# Shaping a Minibinder for a Bacterial Acyl-CoA Dehydrogenase

The target is a bacterial acyl-CoA dehydrogenase, from a family of flavin enzymes that oxidize acyl-CoA thioesters.

Target sequence: MIGEPGEGFKIAMSAIDQGRFTVAAGACGLIRACLEASVKYCHERQAFGQEIGRFQLVQQMIAKMVRGYETSRLLVFRAAELKNRGIRNTRETSLAKWHACDCAFEAANDAVQIHGAYGYSNEYPVERYLRNARGAVIYEGTREIHTILQAEYALGYRVDKPLRCPQPPAQGYEAVAARG

The site is mostly helical, with small and aromatic side chains bordered by charged ones. The binder is a 64-residue helical miniprotein.

Starting binder: MNIERIVRYILENTTDDDIALNAVDFFLRDVDPDGAELARRAAEDPEAFEELKAHYRRLVEEAQ

In silico complex, binder last:
């Protein structure tokens, strides 16, 4: 029977969930790349007698990249942990993809803004980061699809594991889903 | 967390190489810096990309 070995893992991971997971993790990588490039440039470029990292508008963009990276990273690691355990992670992956891709698009736009005139130079990769982030927002479900999914989960209109009672289940797919 | 299994799945199920390589870099940066550097290089080097895919396929298969 071709479908029986590993069928439980495949049932927990659909092809749609796999693509969304990869995009979410890639968006995290893009946020980090934007942050690192921008921090480096902030120390290299001076304006008005000081590093551009001293200006509060630049600091605001850097702080948003930090916030976006750290929050997206946590959501992706949660989805990754469920994936490793063979537990269905549709809700977690959808949330991670939505958030990480929005943050990556914002980080890439801010990175281009921070680089200013040099942002159009082939010496700096930020324009490629922006193109990649724009693709990530579009691929594997639009923002609208993910917002609907998250609302449906929160309202109880969608469940990955149906309940016999109206209360949210305590069982879940994992507290003691041992690897044994 | 089994990072090698995650990385193998990412590399084998991608339709956009740049997004996949960013994801691999993200997962490997802190646990396999040489692999993360290979992923960053693979964005512009198709042979490095094939090397990365083959390496993680072998690692996961050998662990089974």
């Amino acid at each position: 029977m071709i479908g029986e070995p590993g069928e439980g893992f495949k049932i927990a991971m659909s092809a749609i969930d796999q693509g969304r997971f990869t995009v979410a993790a890639g968006a995290c990588g893009l946020i980090r790349a934007c942050l690192e490039a921008s921090v480096k440039y902030c120390h290299e470029r001076q304006a008005f007698g000081q590093e551009i990292g001293r200006f509060q508008l630049v600091q605001q963009m850097i702080a948003k990249m930090v916030r976006g990276y750290e929050t997206s990273r946590l959501l992706v690691f949660r989805a990754a942990e469920l994936k490793n355990r063979g537990i269905r992670n549709t809700r977690e992956t959808s949330l991670a993809k939505w958030h990480a891709c929005d943050c990556a698009f914002e980080a890439a736009n801010d990175a281009v803004q921070i680089h200013g005139a040099y942002g159009y130079s082939n010496e700096y990769p930020v324009e490629r980061y922006l193109r990649n982030a724009r693709g990530a927002v579009i691929y594997e479900g639009t923002r609208e699809i993910h917002t609907i999914l998250q609302a449906e989960y929160a309202l109880g209109y969608r469940v990955d594991k149906p309940l016999r009672c109206p209360q949210p289940p305590a069982q879940g797919y994992e507290a003691v889903a041992a690897r044994g | 967390m089994n990072i090698e299994r995650i990385v193998r799945y990412i590399l084998e199920n991608t339709t956009d190489d740049d997004i996949a390589l960013n994801a691999v870099d993200f997962f490997l940066r802190d646990v396999d810096p040489d692999g993360a550097e290979l992923a960053r290089r693979a964005a512009e080097d198709p042979e490095a990309f094939e090397e990365l895919k083959a390496h993680y396929r072998r690692l996961v298969e050998e662990a089974q």

All structures and outcomes here are a structural model's predictions, untested by experiment. Each round makes substitutions in the working design, the best binder so far.

## Round 1: Y9D/F26L

Might Y9D/F26L be expected to bind more poorly than the starting design?

Result: No, it should bind better, and it becomes the working design.

In the binder's first helix, Tyr9 rests against target Phe9, Gln18 and Lys83. Asp9 keeps only the lysine but adds a salt bridge to it. In the second helix, Leu26 gives up the larger phenylalanine's contacts with target Arg73 and Val76 and picks up Gly29. The charge pair plausibly helps, though neither substitution is tested alone.

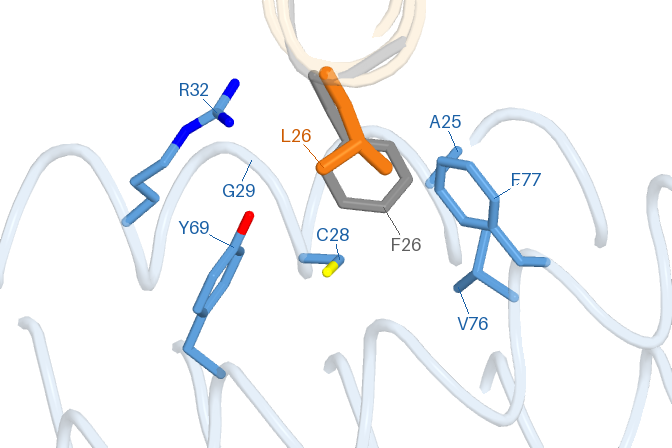
F26L near target Ala25, Tyr69 and Phe77, with the old side chain gray, the new one orange and target residues blue. In every panel, a dashed line is a polar contact in that particular model; the text follows the consensus of the predictions, so the two can differ.

## Round 2: I10E/D16S/R29E

Claim: I10E/D16S/R29E improves predicted binding. Agree or disagree?

Result: Disagree; it is predicted to bind far worse.

No reliable pose emerges. In the working design, binder Ile10 touches target Phe21, loop residue Asp16 hydrogen-bonds to target Tyr139, and binder Arg29 pairs with target Glu36. The new glutamates could put charge against an aromatic ring and turn a salt bridge into repulsion.

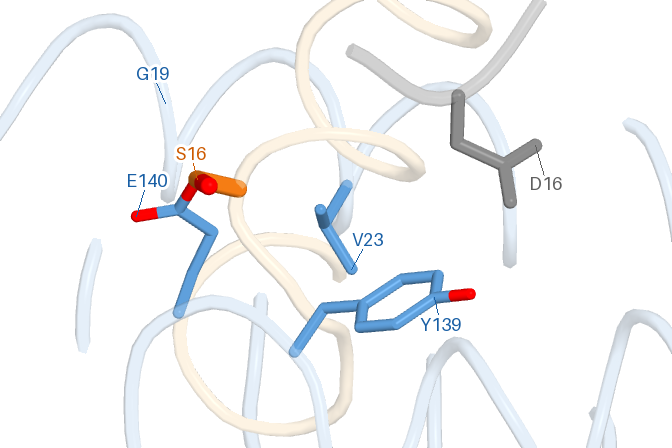
D16S overlaid on the earlier pose, near target Val23, Tyr139 and Glu140.

## Round 3: R5F/L26A/F27Q

Is R5F/L26A/F27Q a weaker or stronger partner in the model?

Result: Much weaker, it appears.

The model cannot place this variant with confidence. Binder Arg5 has no lasting contact to lose, but Leu26 and Phe27 together cover a greasy target patch including Phe21, Ala25 and Phe77. Shrinking one and making the other polar probably strips away much of that cover.

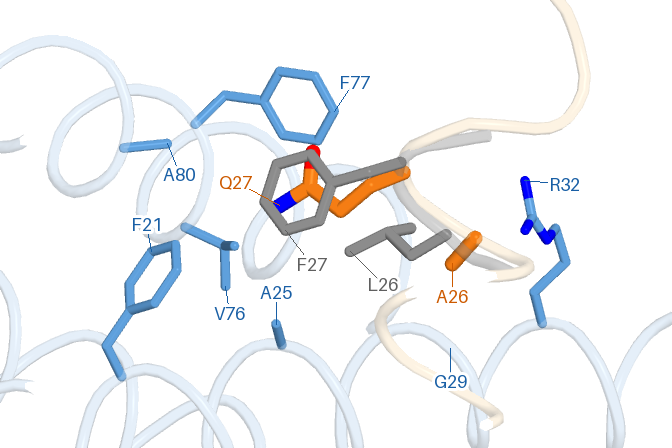
L26A/F27Q overlaid on the earlier pose, near target Phe21, Ala25 and Phe77.

## Round 4: D9N/T14S/N22D

Would D9N/T14S/N22D tighten or loosen the predicted grip?

Result: Loosen it, considerably.

Neutral Asn9 forfeits the salt bridge to target Lys83, while loop residue Ser14 only grazes target Thr22. Binder Asp22 keeps asparagine's contact with target Gly26 and adds Leu30, a poor neighbor for a charge. Binder Asp25 also loses its bonds to target Arg32, so several causes are possible.

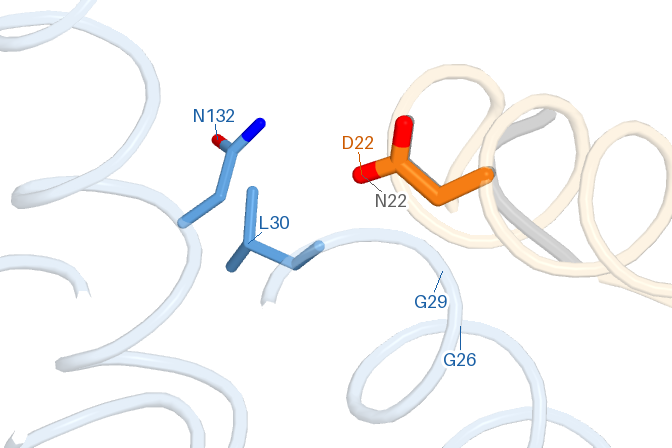
N22D near target Gly26, Gly29, Leu30 and Asn132.

## Round 5: D16W

How does D16W affect the computed favorability of binding?

Result: It is essentially unaffected, and Asp16 stays.

Asp16's hydrogen bond to target Tyr139 disappears, as does binder Ile19's contact with that ring, and the tryptophan finds no steady partner. Those contacts seem dispensable here.

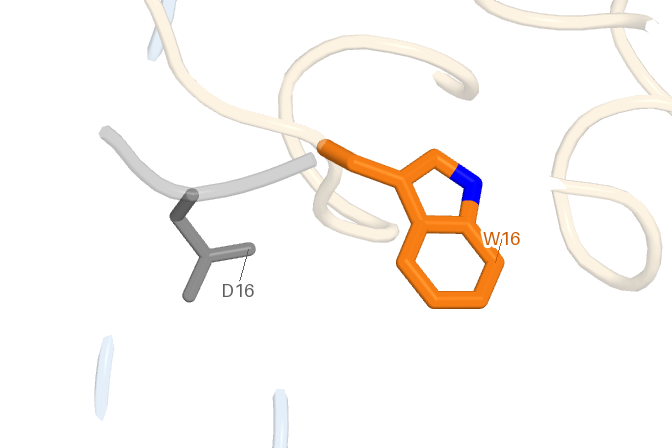
D16W with the old binder overlaid on the new pose and no target residue close enough to draw.

## Round 6: N2T/R29Y

Should N2T/R29Y be carried forward?

Result: No; it is predicted to undermine binding.

Binder Thr2 brushes target Asn84, just as asparagine does. Tyr29 still lies against target Arg32 and removes arginine's like-charge pairing with it, but trades the salt bridge to target Glu36 for a hydrogen bond. That may be a poor exchange, though binder Met1 also loses touch with target Ala80.

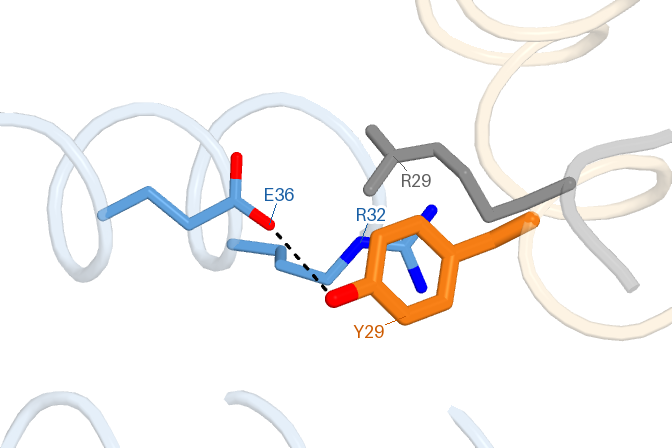
R29Y beside target Arg32 and Glu36.

## Round 7: D16M/N22Q

Might D16M/N22Q be expected to bind more poorly?

Result: Yes, far poorer binding is expected.

The variant has no dependable pose. Since binder position 16 tolerates tryptophan, suspicion falls on position 22, where asparagine sits against target Gly26. A longer polar side chain may fit badly there, but this round cannot establish that.

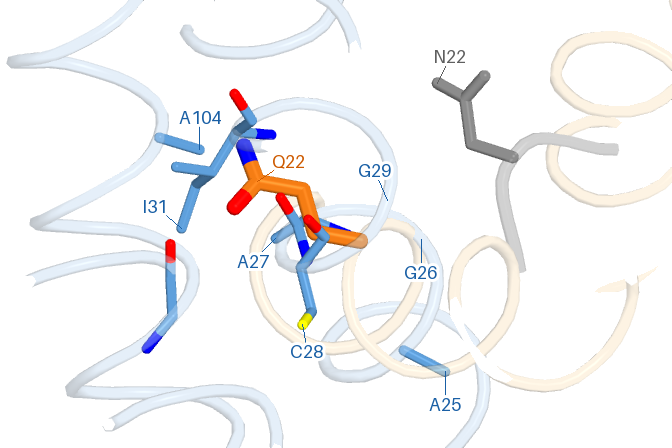
N22Q overlaid on the earlier pose, near target Ala25, Gly26 and Gly29.

## Round 8: N22F

Claim: N22F makes a better binder in the model. Agree or disagree?

Result: Agree; it should bind better, and Phe22 joins the working design.

Asn22 touches only target Gly26, whereas Phe22 spreads across target Gly26, Gly29, Leu30, Ala33, Tyr129 and Asn132. Glycines leave room on a helix surface, and a flat, nonpolar ring likely fills it well. This gain belongs to a single substitution.

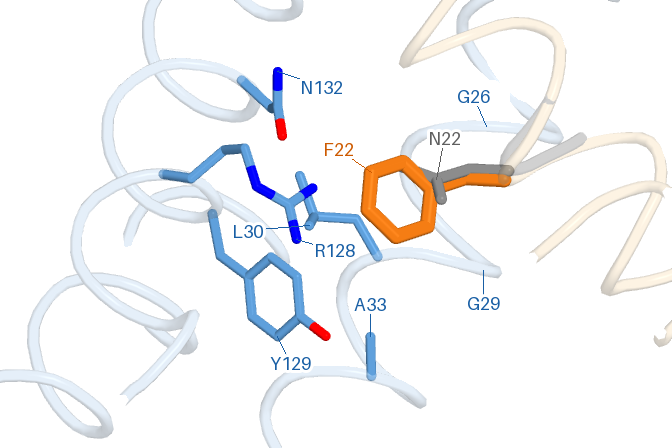
N22F among target Gly26, Gly29, Leu30, Ala33, Tyr129 and Asn132.

## Round 9: R29Y

Is the R29Y variant predicted to be a weaker or stronger partner?

Result: Far weaker, it appears.

Tried alone, now alongside binder Phe22, tyrosine leaves no convincing pose. This supports the inference from round 6 that binder Arg29's salt bridge to target Glu36 outweighs the cost of lying near target Arg32.

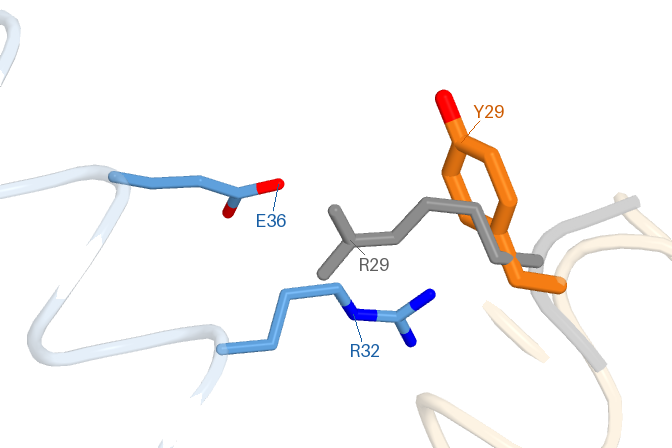
R29Y overlaid on the earlier pose, beside target Arg32 and Glu36.

## Round 10: F27Y/R29K

Would F27Y/R29K tighten or loosen the modelled grip?

Result: Loosen it, by a wide margin.

Both substitutions look conservative, yet the pose becomes uncertain. Tyr27 adds a hydroxyl where phenylalanine nestles among target Phe21, Ala25, Phe77 and Ala80. Lys29 keeps the charge but may not meet target Glu36 as arginine does. Either could be responsible.

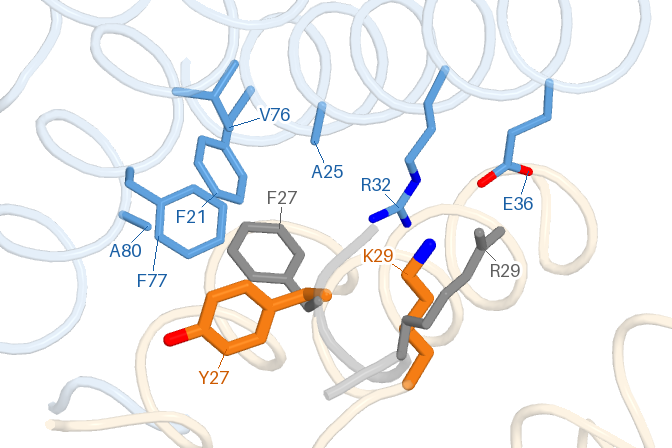
F27Y/R29K overlaid on the earlier pose, near target Phe21, Arg32, Glu36 and Phe77.

## Round 11: T14S

What does T14S do to the predicted favorability of binding?

Result: Very little, so Thr14 remains.

Neither side chain makes lasting contact from this binder loop, and binder Ile6 loses a contact with target Ala80 at no evident cost. Round 4's decline therefore more likely involves D9N or N22D.

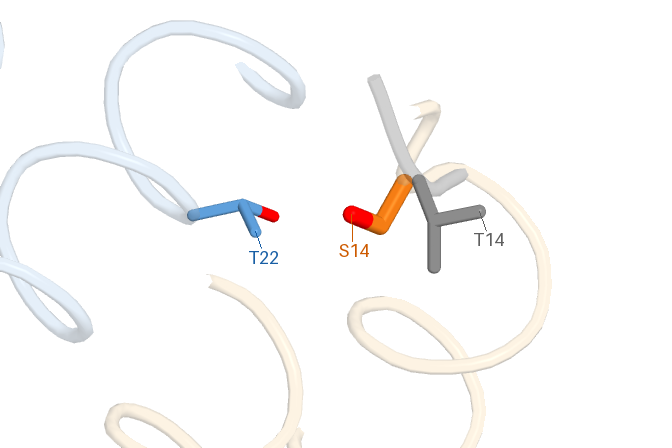
T14S near target Thr22.

## Round 12: N13G/T15S/F22N

Should N13G/T15S/F22N go into the working design?

Result: No; predicted binding falls steeply.

Binder Asn13's contact with target Gln18 and Thr15's glancing one with target Glu140 both vanish. Asn22 keeps none of the ring's contacts, the binder shifts, and its Leu26 leaves target Ala25 and Cys28. Losing Phe22 probably matters, but earlier designs manage with asparagine, so the loop changes may contribute.

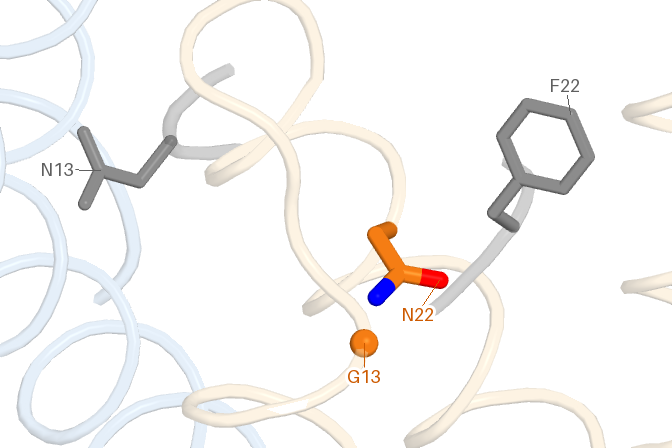
F22N and N13G with the old binder overlaid on the new pose and no target residue close enough to draw.

## Round 13: N2T/I6Q/A23H

Might N2T/I6Q/A23H be expected to bind more poorly?

Result: Yes, much poorer binding is expected.

No trustworthy pose is found. In the working design, binder Asn2 makes a backbone hydrogen bond with target Asn84, Ile6 lies on target Phe21, Ala80 and Asn84, and Ala23 meets target Ala25. Glutamine may be too polar for Ile6's place, and histidine too bulky for Ala23's.

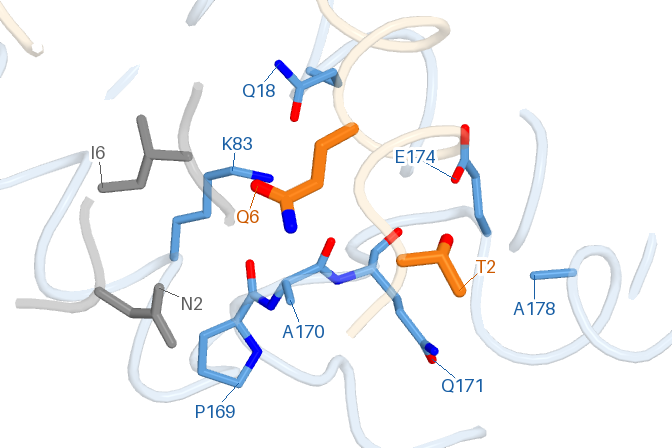
I6Q and N2T overlaid on the earlier pose, near target Gln18, Lys83 and Gln171.

## Round 14: R8E

Claim: R8E strengthens predicted binding. Agree or disagree?

Result: Disagree; it should bind far worse.

Arg8, in the binder's first helix, has no steady target contact, yet reversing its charge leaves the model unsure of the pose. The contacts do not explain this.

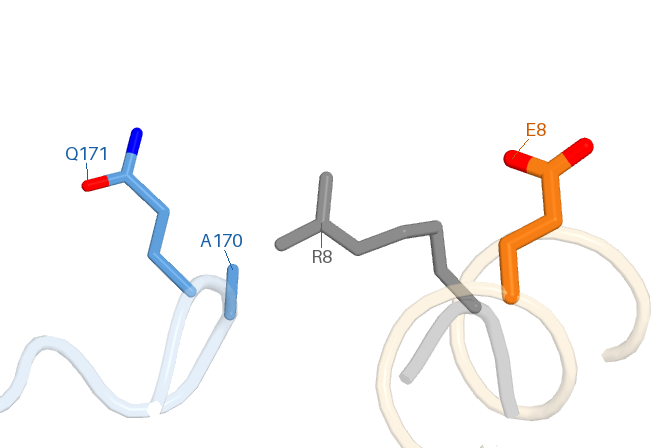
R8E overlaid on the earlier pose, near target Ala170 and Gln171.

## Round 15: L26F/A43Q/E44D

Is L26F/A43Q/E44D a weaker or stronger partner in the model?

Result: Stronger, it appears, and it becomes the working design.

The restored Phe26 swaps target Gly29 for Arg73 while keeping Ala25, Cys28, Tyr69 and Phe77. In the binder's third helix, positions 43 and 44 previously make no steady contact. Now Gln43 skims target Arg128, and Asp44 forms a salt bridge with it, as does binder Asp18. These charge pairs may help, but their share cannot be separated from the ring's.

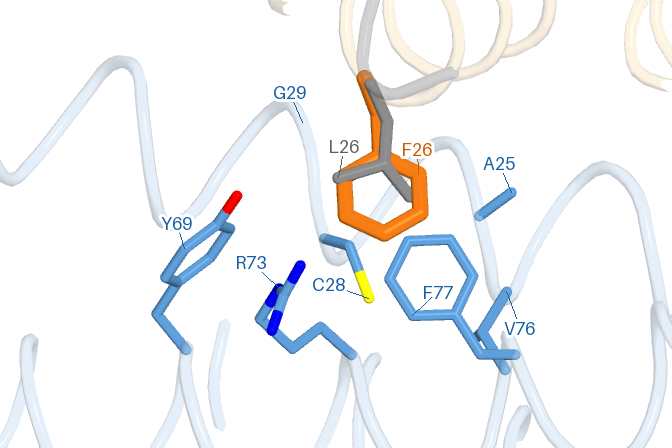
L26F near target Ala25, Cys28, Tyr69, Arg73 and Phe77.

## The resulting design

The round 15 variant is the best overall. It carries Y9D/N22F/A43Q/E44D relative to the start and is predicted to bind far better, with a confidently modelled interface.

Final binder: MNIERIVRDILENTTDDDIALFAVDFFLRDVDPDGAELARRAQDDPEAFEELKAHYRRLVEEAQ

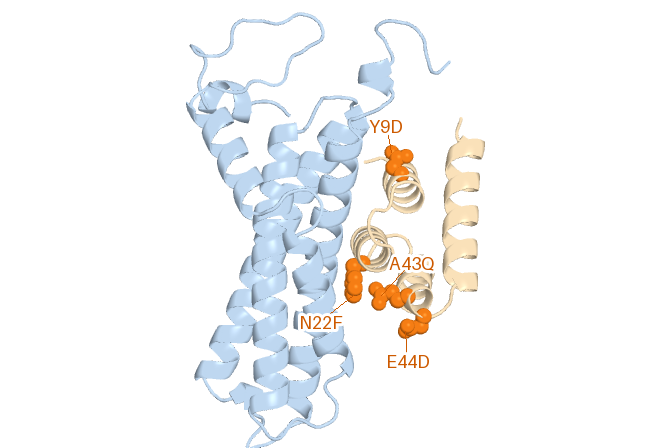
The final complex, with the target pale blue, the binder pale orange and side chains that differ from the start as orange spheres.

## What this target wants

The predictions favor a nonpolar face on the binder's second helix. Phe22, the best-isolated gain, covers target Gly26, Gly29 and Leu30. Phe27 and a large hydrophobic residue at 26, either phenylalanine or leucine, cover target Ala25 and Phe77. Binder Ile6, Ile19 and a small Ala23 complete this face.

Around it, the predictions favor complementary charges: binder Arg29 for target Glu36, binder Asp9 for target Lys83, and binder Asp18 and Asp44 for target Arg128. The loop tolerates serine at 14 and tryptophan at 16.

They argue against tyrosine at binder position 29 and glutamate at 8. On the less direct evidence of combined substitutions, they also discourage other replacements for Arg29, polar side chains at 6, 10, 22 and 27, shrinking 26 to alanine, and adding bulk at 23.